Student: The site on this CAP domain-containing protein features a tryptophan on a strand whose backbone is open for pairing. How does our 65-residue minibinder meet it?

The target is: MRETILQQINLARSSGKVCGTEILPPVPAMKWNDILFSASARHSQDMGARNYFSHTTPEGVTFSQRLAIEGYVGWAMGENIAAGQNTVSDVMAAWLTSEGHCRNIMQPLLTEVAVACVMQSGSSYGNYWTMDLGGR

The starting binder is: MKKKRKDATQQLAFRKDDDDDDDDDENSAAGIVNRIIEEARREGREFELEIEEINGVLYYVIDIF

Structure prediction before any mutation:
């Protein structure tokens, strides 16, 4: 999963993308970061286990606070989430056709990334995806 | 948990510098934030801007809907 989704992220970044109505130029490749992966996995697990879908936890913990708790504090940070998609290609297609998610993927100030998917039987969506991005 | 806000489709945070009141610097965190907000306004998207402290460091946090 790591290699596949990183390859699709970097294909988009090297090609440029139309996000909404704007053509965004190619940008340098992102690198995988294991601290961002720990943060993304924990958030995906929490969304599934407590059956909510939000960048902010029910008790009000923001995505930037979650990244800092894991030990990632960058000059820039970003987050995309998704729920229900079963494959890397499906979630990437959903994010790249969504203006805000697409703009995050194409953001030149974000240079590191990780993505985690956690399955939760009995939850509203079944699969929960978190992409955490940062620039240091 | 109170009223659930619409899900943001774009969430970003940028470290706020001590001298971020200088809006002449388009490469400052404030300059970057202003450009992102202008992009959202141009496209008719709602946004929320907050300042958040993380480990003693301030960040602009932007939610765009």
């Amino acid at each position: 999963m790591r290699e596949t989704i990183l390859q699709q992220i970097n294909l988009a970044r090297s090609s440029g993308k139309v996000c909404g109505t704007e053509i965004l130029p190619p940008v340098p490749a992102m690198k995988w970061n294991d601290i961002l992966f720990s943060a993304s996995a924990r958030h995906s697990q929490d969304m599934g286990a407590r059956n909510y879908f939000s960048h902010t936890t029910p008790e009000g913990v923001t995505f930037s606070q979650r990244l800092a708790i894991e030990g990632y504090v960058g000059w820039a940070m970003g987050e995309n989430i998704a729920a229900g998609q079963n494959t890397v290609s499906d979630v990437m297609a959903a994010w790249l056709t969504s203006e805000g998610h697409c703009r995050n993927i194409m953001q030149p100030l974000l240079t590191e990334v990780a993505v985690a998917c956690v399955m939760q039987s009995g939850s509203s969506y079944g699969n929960y995806w978190t992409m955490d991005l940062g620039g240091r | 948990m109170k009223k659930k806000r619409k899900d943001a489709t774009q969430q970003l945070a940028f470290r706020k510098d001590d001298d971020d009141d200088d809006d002449d610097d388009e490469n400052s965190a404030a300059g970057i934030v202003n450009r992102i907000i202008e992009e959202a306004r141009r496209e008719g998207r709602e946004f929320e801007l907050e300042i958040e402290e993380i480990n003693g460091v301030l960040y602009y946090v932007i939610d765009i809907f």

Tutor: That tryptophan is target W75. The binder's first strand pairs with the backbone of target W75, M77 and E79, while its helix lies near target R103 and L109. All structures and binding effects here are computed, with no experimental measurement behind them. Edits always refer to the binder, and the baseline is the best design so far.

Student: I'm worried Q11->H with F14->M might wreck binding. Should I be?

Tutor: Yes, binding is predicted to worsen. On the first strand, Q11 hydrogen-bonds to target H55 and lies against F63, while F14 rests on target A76 and L109. The mutant has no reliable pose, so its contacts are unknown.

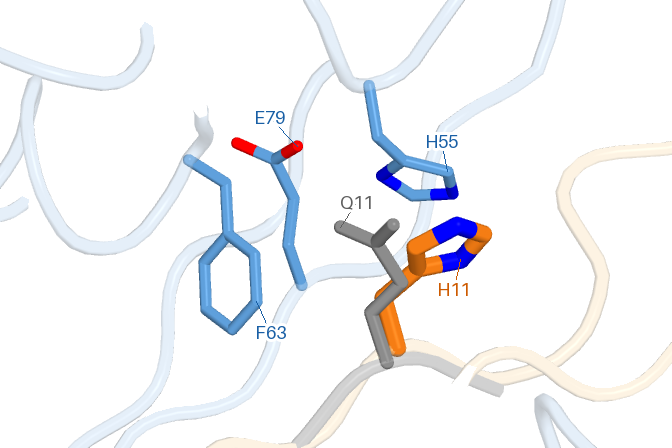
Q11->H near target H55, F63 and E79, with the old side chain gray, the new one orange and target residues blue. Each close-up shows one of several predicted models, with close polar atoms joined by dashes; the text counts only contacts that most of the models share.

Student: Is the M1->K, Q10->K mutant a stronger or weaker binder than the baseline?

Tutor: Weaker, by prediction, with no settled placement. M1 makes no steady contact, but Q10 hydrogen-bonds to target N104 beside R103, where lysine may meet charge repulsion.

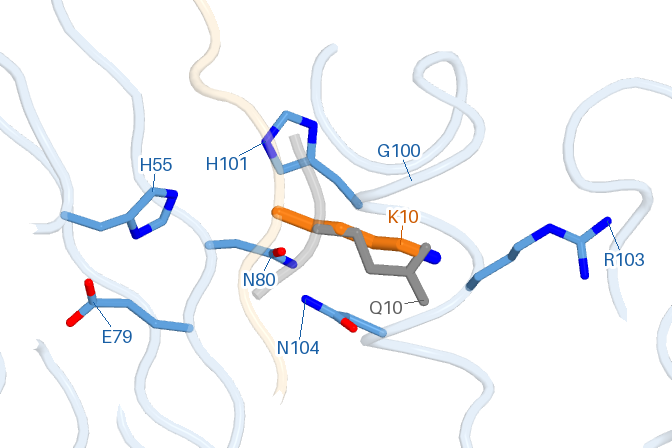
Q10->K near target G100, R103 and N104.

Student: Would K4->L, F14->Y and E43->R bind less well?

Tutor: Yes, that is the prediction, and the pose is uncertain. Loop residue K4 has no lasting contact. Tyrosine adds a hydroxyl at F14's nonpolar contact, and arginine reverses the helix charge that pairs with target R103. Either could matter.

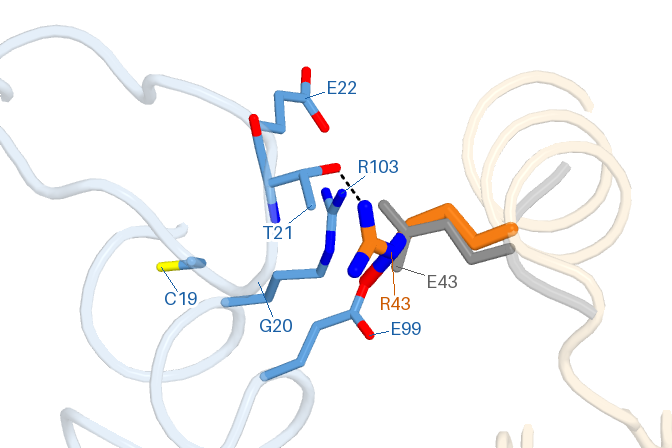
E43->R near target E22, E99 and R103.

Student: Which better describes L12->W with I32->W, stronger or weaker?

Tutor: Much weaker in the model, which cannot place it. L12 touches target N104, and I32, on the helix, touches target L109. Two large indole rings may not fit there.

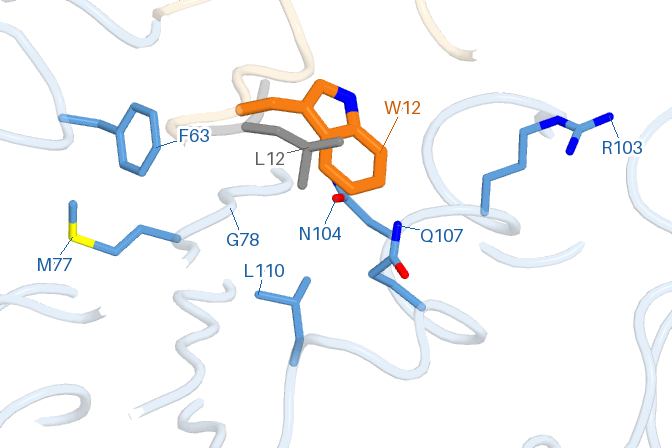
L12->W near target M77, N104 and L110.

Student: Say whether A8->H, Q10->L and L12->R hurt or help.

Tutor: They hurt predicted binding badly, leaving no dependable pose. Loop residue A8 bonds to target H55 through its backbone. Leucine cannot make Q10's side-chain hydrogen bond, and arginine puts a charge in place of nonpolar L12.

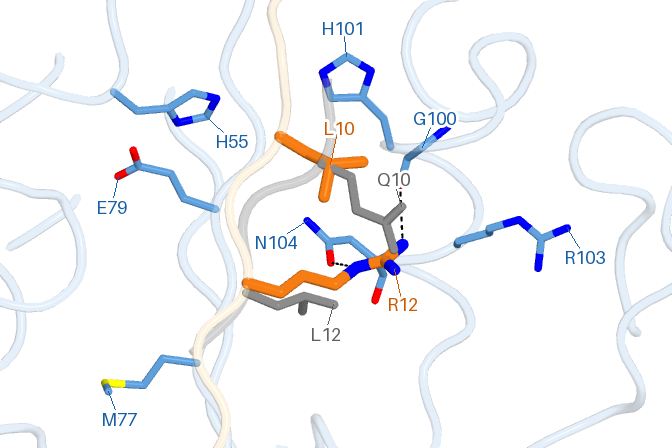
Q10->L and L12->R near target G100, R103 and N104.

Student: Should I fear for binding with Q10->N, L12->F and Y59->P?

Tutor: Yes, a large loss is predicted, with no clear docking. Asparagine shortens the reach toward target N104, and phenylalanine adds bulk beside it. Y59, on the third strand, contacts target V73 and M77 and bonds to the G74 backbone. Proline removes that ring and tends to disrupt strands.

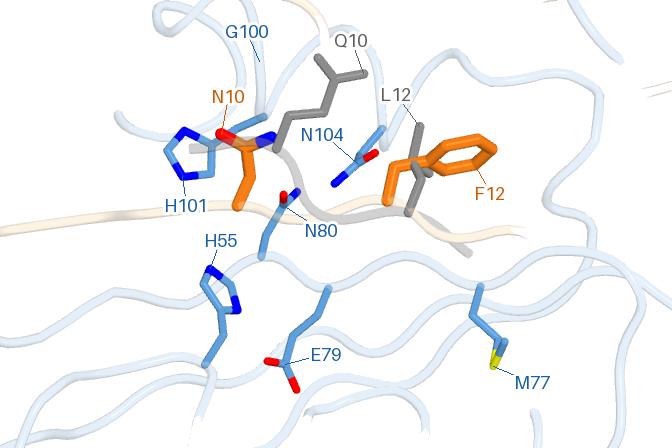
L12->F and Q10->N near target G100, H101 and N104.

Student: Is A8->F, Q11->L, F14->Q stronger or weaker?

Tutor: Far weaker, as computed, and its position is unresolved. Both side chains by target H55 change, and a polar amide replaces the ring against target L109. The effects cannot be separated.

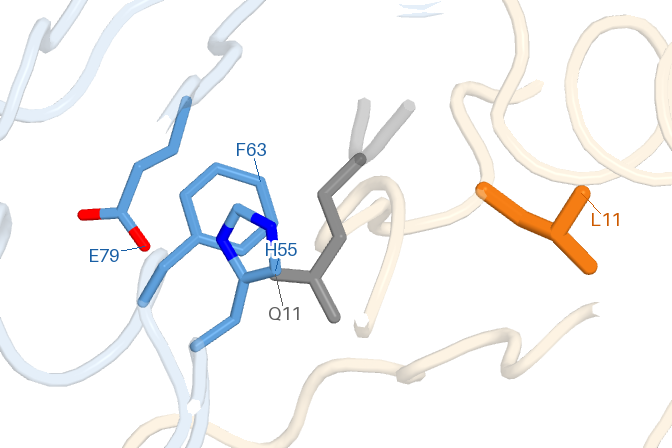
Q11->L near target H55, F63 and E79, with the mutant laid onto the earlier design's pose.

Student: Would Q10->D, Q11->K and E43->M bind less well than the baseline?

Tutor: Yes, it is expected to, and no trustworthy pose emerges. Two neutral residues on the pairing strand become charged, and methionine cannot form E43's salt bridge with target R103.

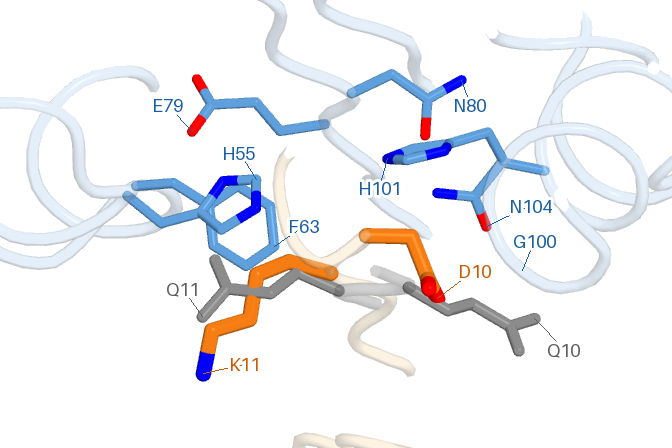
Q11->K and Q10->D near target H55, E79 and N104.

Student: Is M1->L, F14->N, E52->D better described as stronger or weaker?

Tutor: Much weaker by prediction, without a firm pose. Asparagine gives up F14's hydrophobic surface. E52, on the second strand, hydrogen-bonds to target T62 and S64, and the shorter aspartate may not reach them.

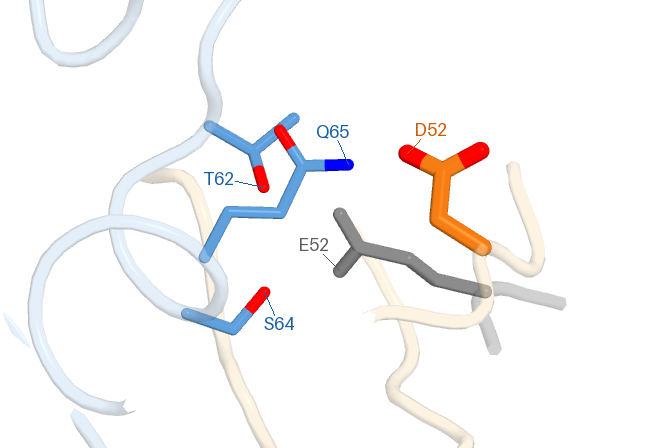
E52->D near target T62, S64 and Q65, with the mutant laid onto the earlier design's pose.

Student: Do R15->K, I32->A and R42->L hurt or help?

Tutor: They hurt in the model, and the placement is doubtful. R15 pairs with target W75 and lies against it, while R42 has no steady contact. Lysine lacks arginine's flat guanidinium, and alanine offers target L109 less surface than I32 does.

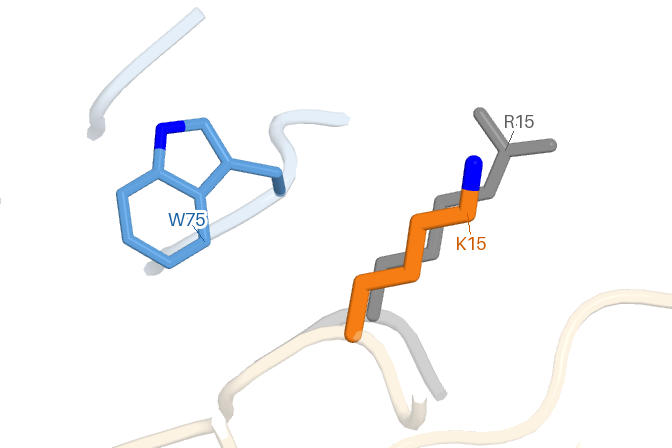
R15->K beside target W75.

Student: I'm worried about Q10->F with Q11->K. Should I be?

Tutor: Yes, predicted binding drops, and no convincing complex forms. Both amides that hydrogen-bond to target N104 and H55 are gone, though either loss might be tolerable alone.

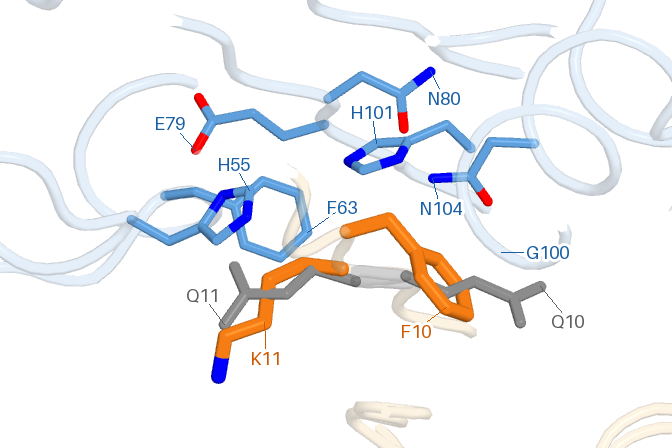
Q11->K and Q10->F near target H55, F63 and N104.

Student: Stronger or weaker for M1->L, A8->H and Y59->M?

Tutor: Far weaker, the model says, with no pose to rely on. Histidine might crowd target H55, and methionine lacks the ring that Y59 sets against target M77.

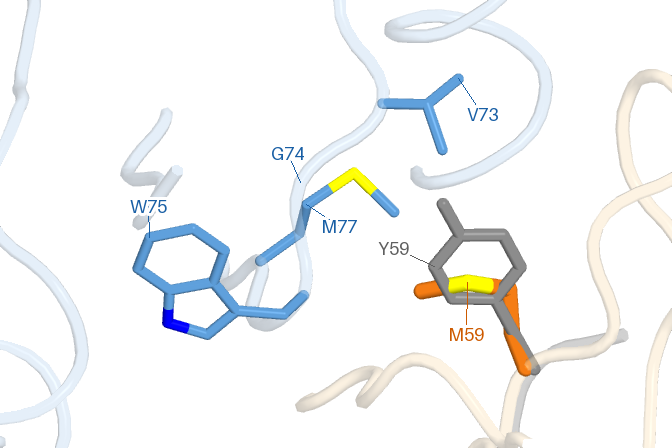
Y59->M near target V73, G74 and M77.

Student: Would Q11->V with E39->Q bind less well?

Tutor: No, it is predicted to bind better, and both edits enter the baseline. V11 loses the hydrogen bond to target H55 but still touches H55 and F63, adds contact with E79, and keeps its backbone bonds to E79 and N104. Valine is compact and favors strands, which may distinguish it from histidine, leucine and lysine. On the helix, Q39 trades a salt bridge with target R103 for simple contact and sheds a like-charge clash with target E22. Either edit could be responsible.

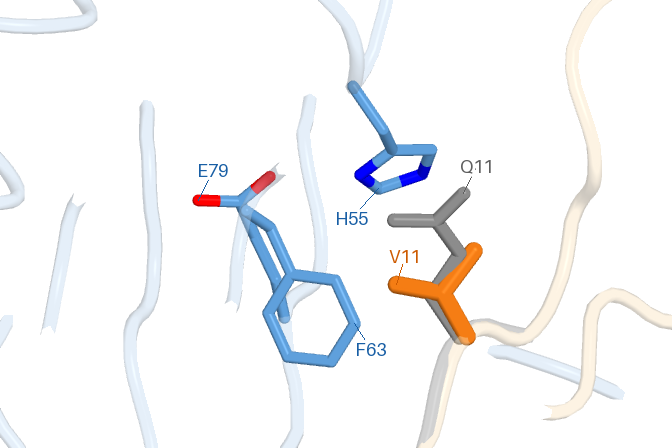
Q11->V near target H55, F63 and E79.

Student: Which describes Q10->D with V11->Y against this baseline, stronger or weaker?

Tutor: Much weaker in the prediction, with no stable placement. Tyrosine may be too large for valine's spot by target H55 and F63, and aspartate may miss Q10's bond to target N104.

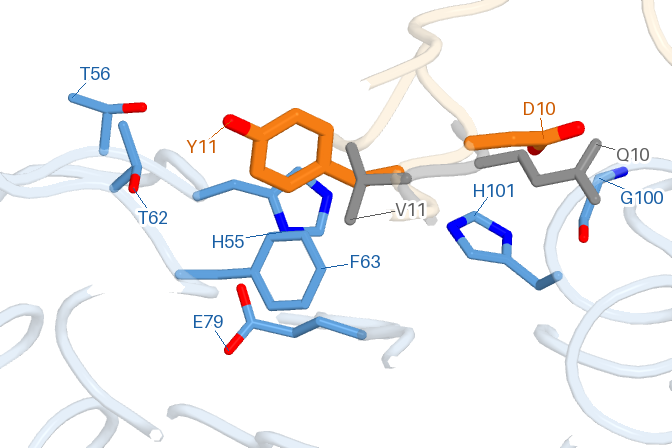
V11->Y and Q10->D near target H55, F63, E79 and G100.

Student: Say whether Q10->T with A13->V hurts or helps.

Tutor: It hurts computed binding severely, and the pose is lost. Threonine has less reach than Q10. A13 pairs with and touches target M77, where a branched side chain may lack room.

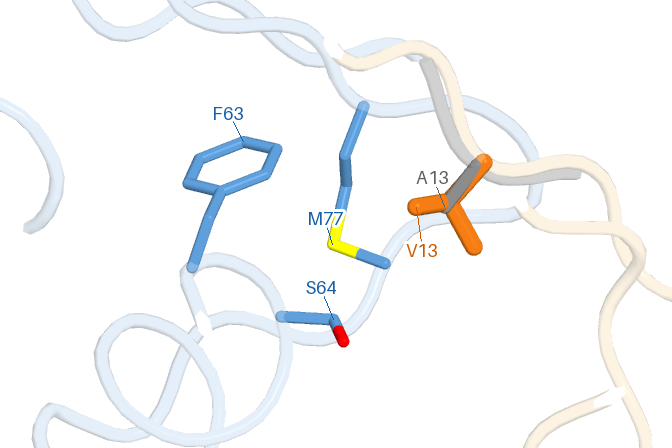
A13->V near target F63, S64 and M77.

Student: Might D7->A with Y59->E wreck binding?

Tutor: Yes, a steep decline is predicted, with no credible pose. In this baseline, loop residue D7 touches target S54 and H55 and bonds to the H55 backbone. Alanine drops that polar side chain, while glutamate replaces Y59's ring with a charge beside target M77.

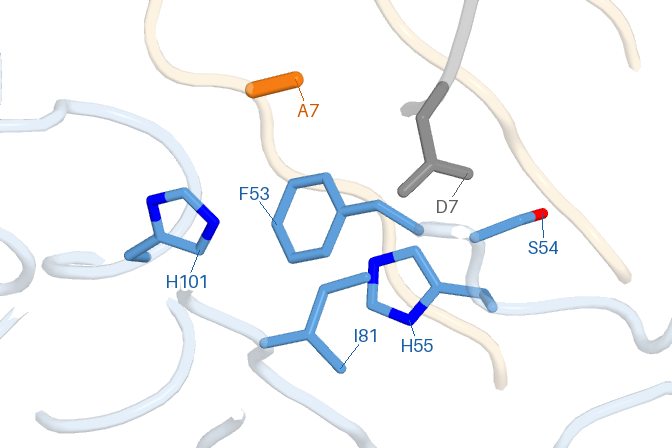
D7->A near target F53, S54 and H55, with the mutant laid onto the earlier design's pose.

Student: Is T9->E with Q39->R stronger or weaker?

Tutor: Stronger, as modelled, so both are carried forward. T9 contacts target H101. E9 keeps a backbone bond to H101 and adds hydrogen bonds to target S98 and the backbone of E99 and G100, at the start of a helix, where a carboxylate is often welcome. R39 forms a salt bridge with target E22, though it sits near the like-charged R103. Elsewhere, binder D7 leaves target S54, E43 loses its bridge to target R103, and R45 escapes repulsion from that arginine. Neither edit can claim the gain alone.

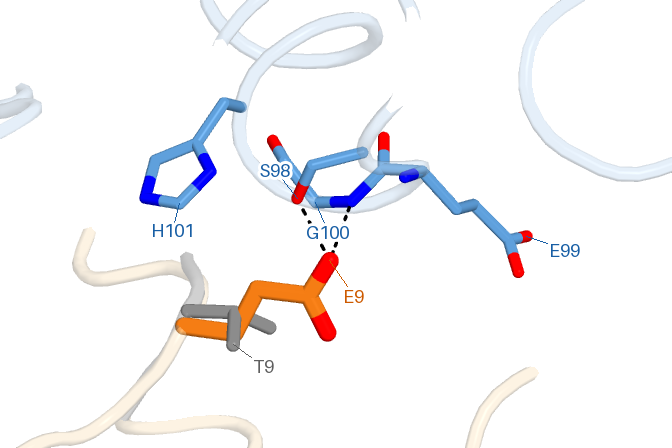
T9->E near target S98, E99, G100 and H101.

Student: Would K6->R with E43->S bind less well?

Tutor: No, about as well by prediction, and the baseline stays. Loop position 6 makes no steady contact either way. E43's only remaining interaction is an unfavorable approach to target E99, and serine makes none. Removing that repulsion brings no evident benefit.

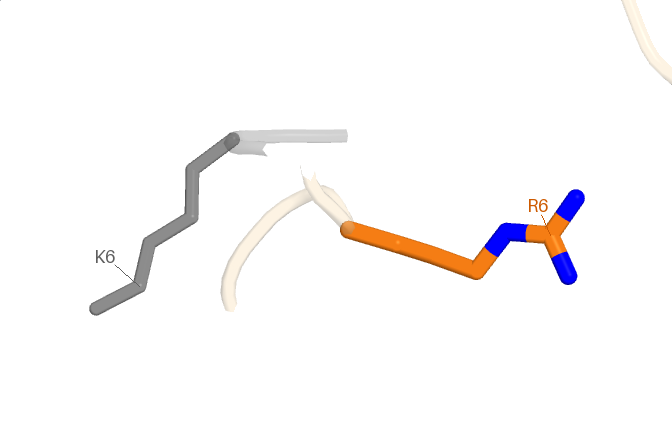
K6->R, with the old binder laid onto the new pose and no target residue close enough to draw.

Student: Is D7->I, A8->P, Y59->W better described as stronger or weaker?

Tutor: Stronger in the prediction, and all three are kept. D7 only grazes target F53, whereas I7 settles against it. P8 replaces a backbone bond to target H55 with contact against that residue. W59 loses tyrosine's bond to target G74 but spreads across G74, W75, A76 and M77, suggesting that a broad ring suits this surface. Binder E43 also regains its bridge to target R103, and binder I54 reaches target Q65. The credit belongs to the set.

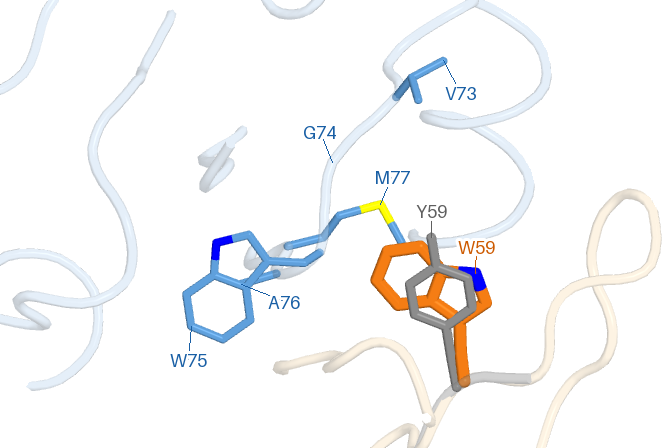
Y59->W near target G74, W75, A76 and M77.

Student: Which design comes out best overall?

Tutor: That one, predicted to bind far better than the start, with a confident interface. It carries D7->I, A8->P, T9->E, Q11->V, E39->R and Y59->W.

Its sequence is: MKKKRKIPEQVLAFRKDDDDDDDDDENSAAGIVNRIIERARREGREFELEIEEINGVLWYVIDIF

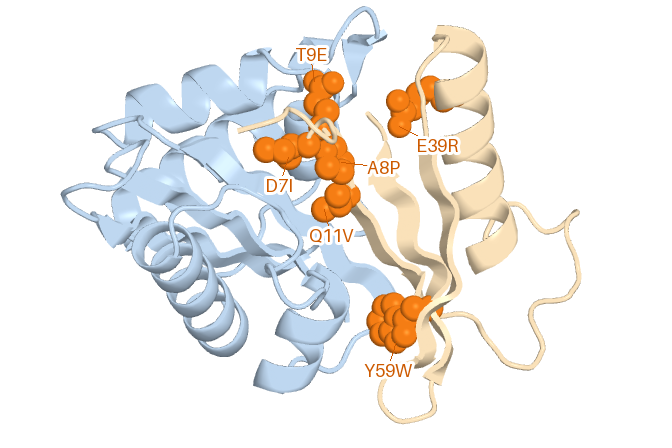
The final complex, with the target pale blue, the binder pale orange and side chains that differ from the start as orange spheres.

Student: So what does this target want from a binder?

Tutor: The predictions favor a strand that pairs through binder positions 11, 13 and 15 with target E79, M77 and W75. Along it, they favor glutamate at 9 for the start of the target helix, glutamine at 10 for target N104, compact valine and alanine at 11 and 13, and arginine at 15 against W75. Binder L12, F14 and I32 supply nonpolar contacts around target N104, A76 and L109.

Around that strand, the favored design has I7 and P8 against target F53 and H55, a large aromatic at 59, and E52 bonding to target T62 and S64. Binder R45 pairs with target E99, but E43 seems dispensable, and R39's bridge to target E22 is absent from the final model.

The predictions argue against replacing Q10 or F14, adding bulk or charge at 11 and 12, and removing the ring at 59. Every mutant combines edits, so these preferences are inferences from combinations.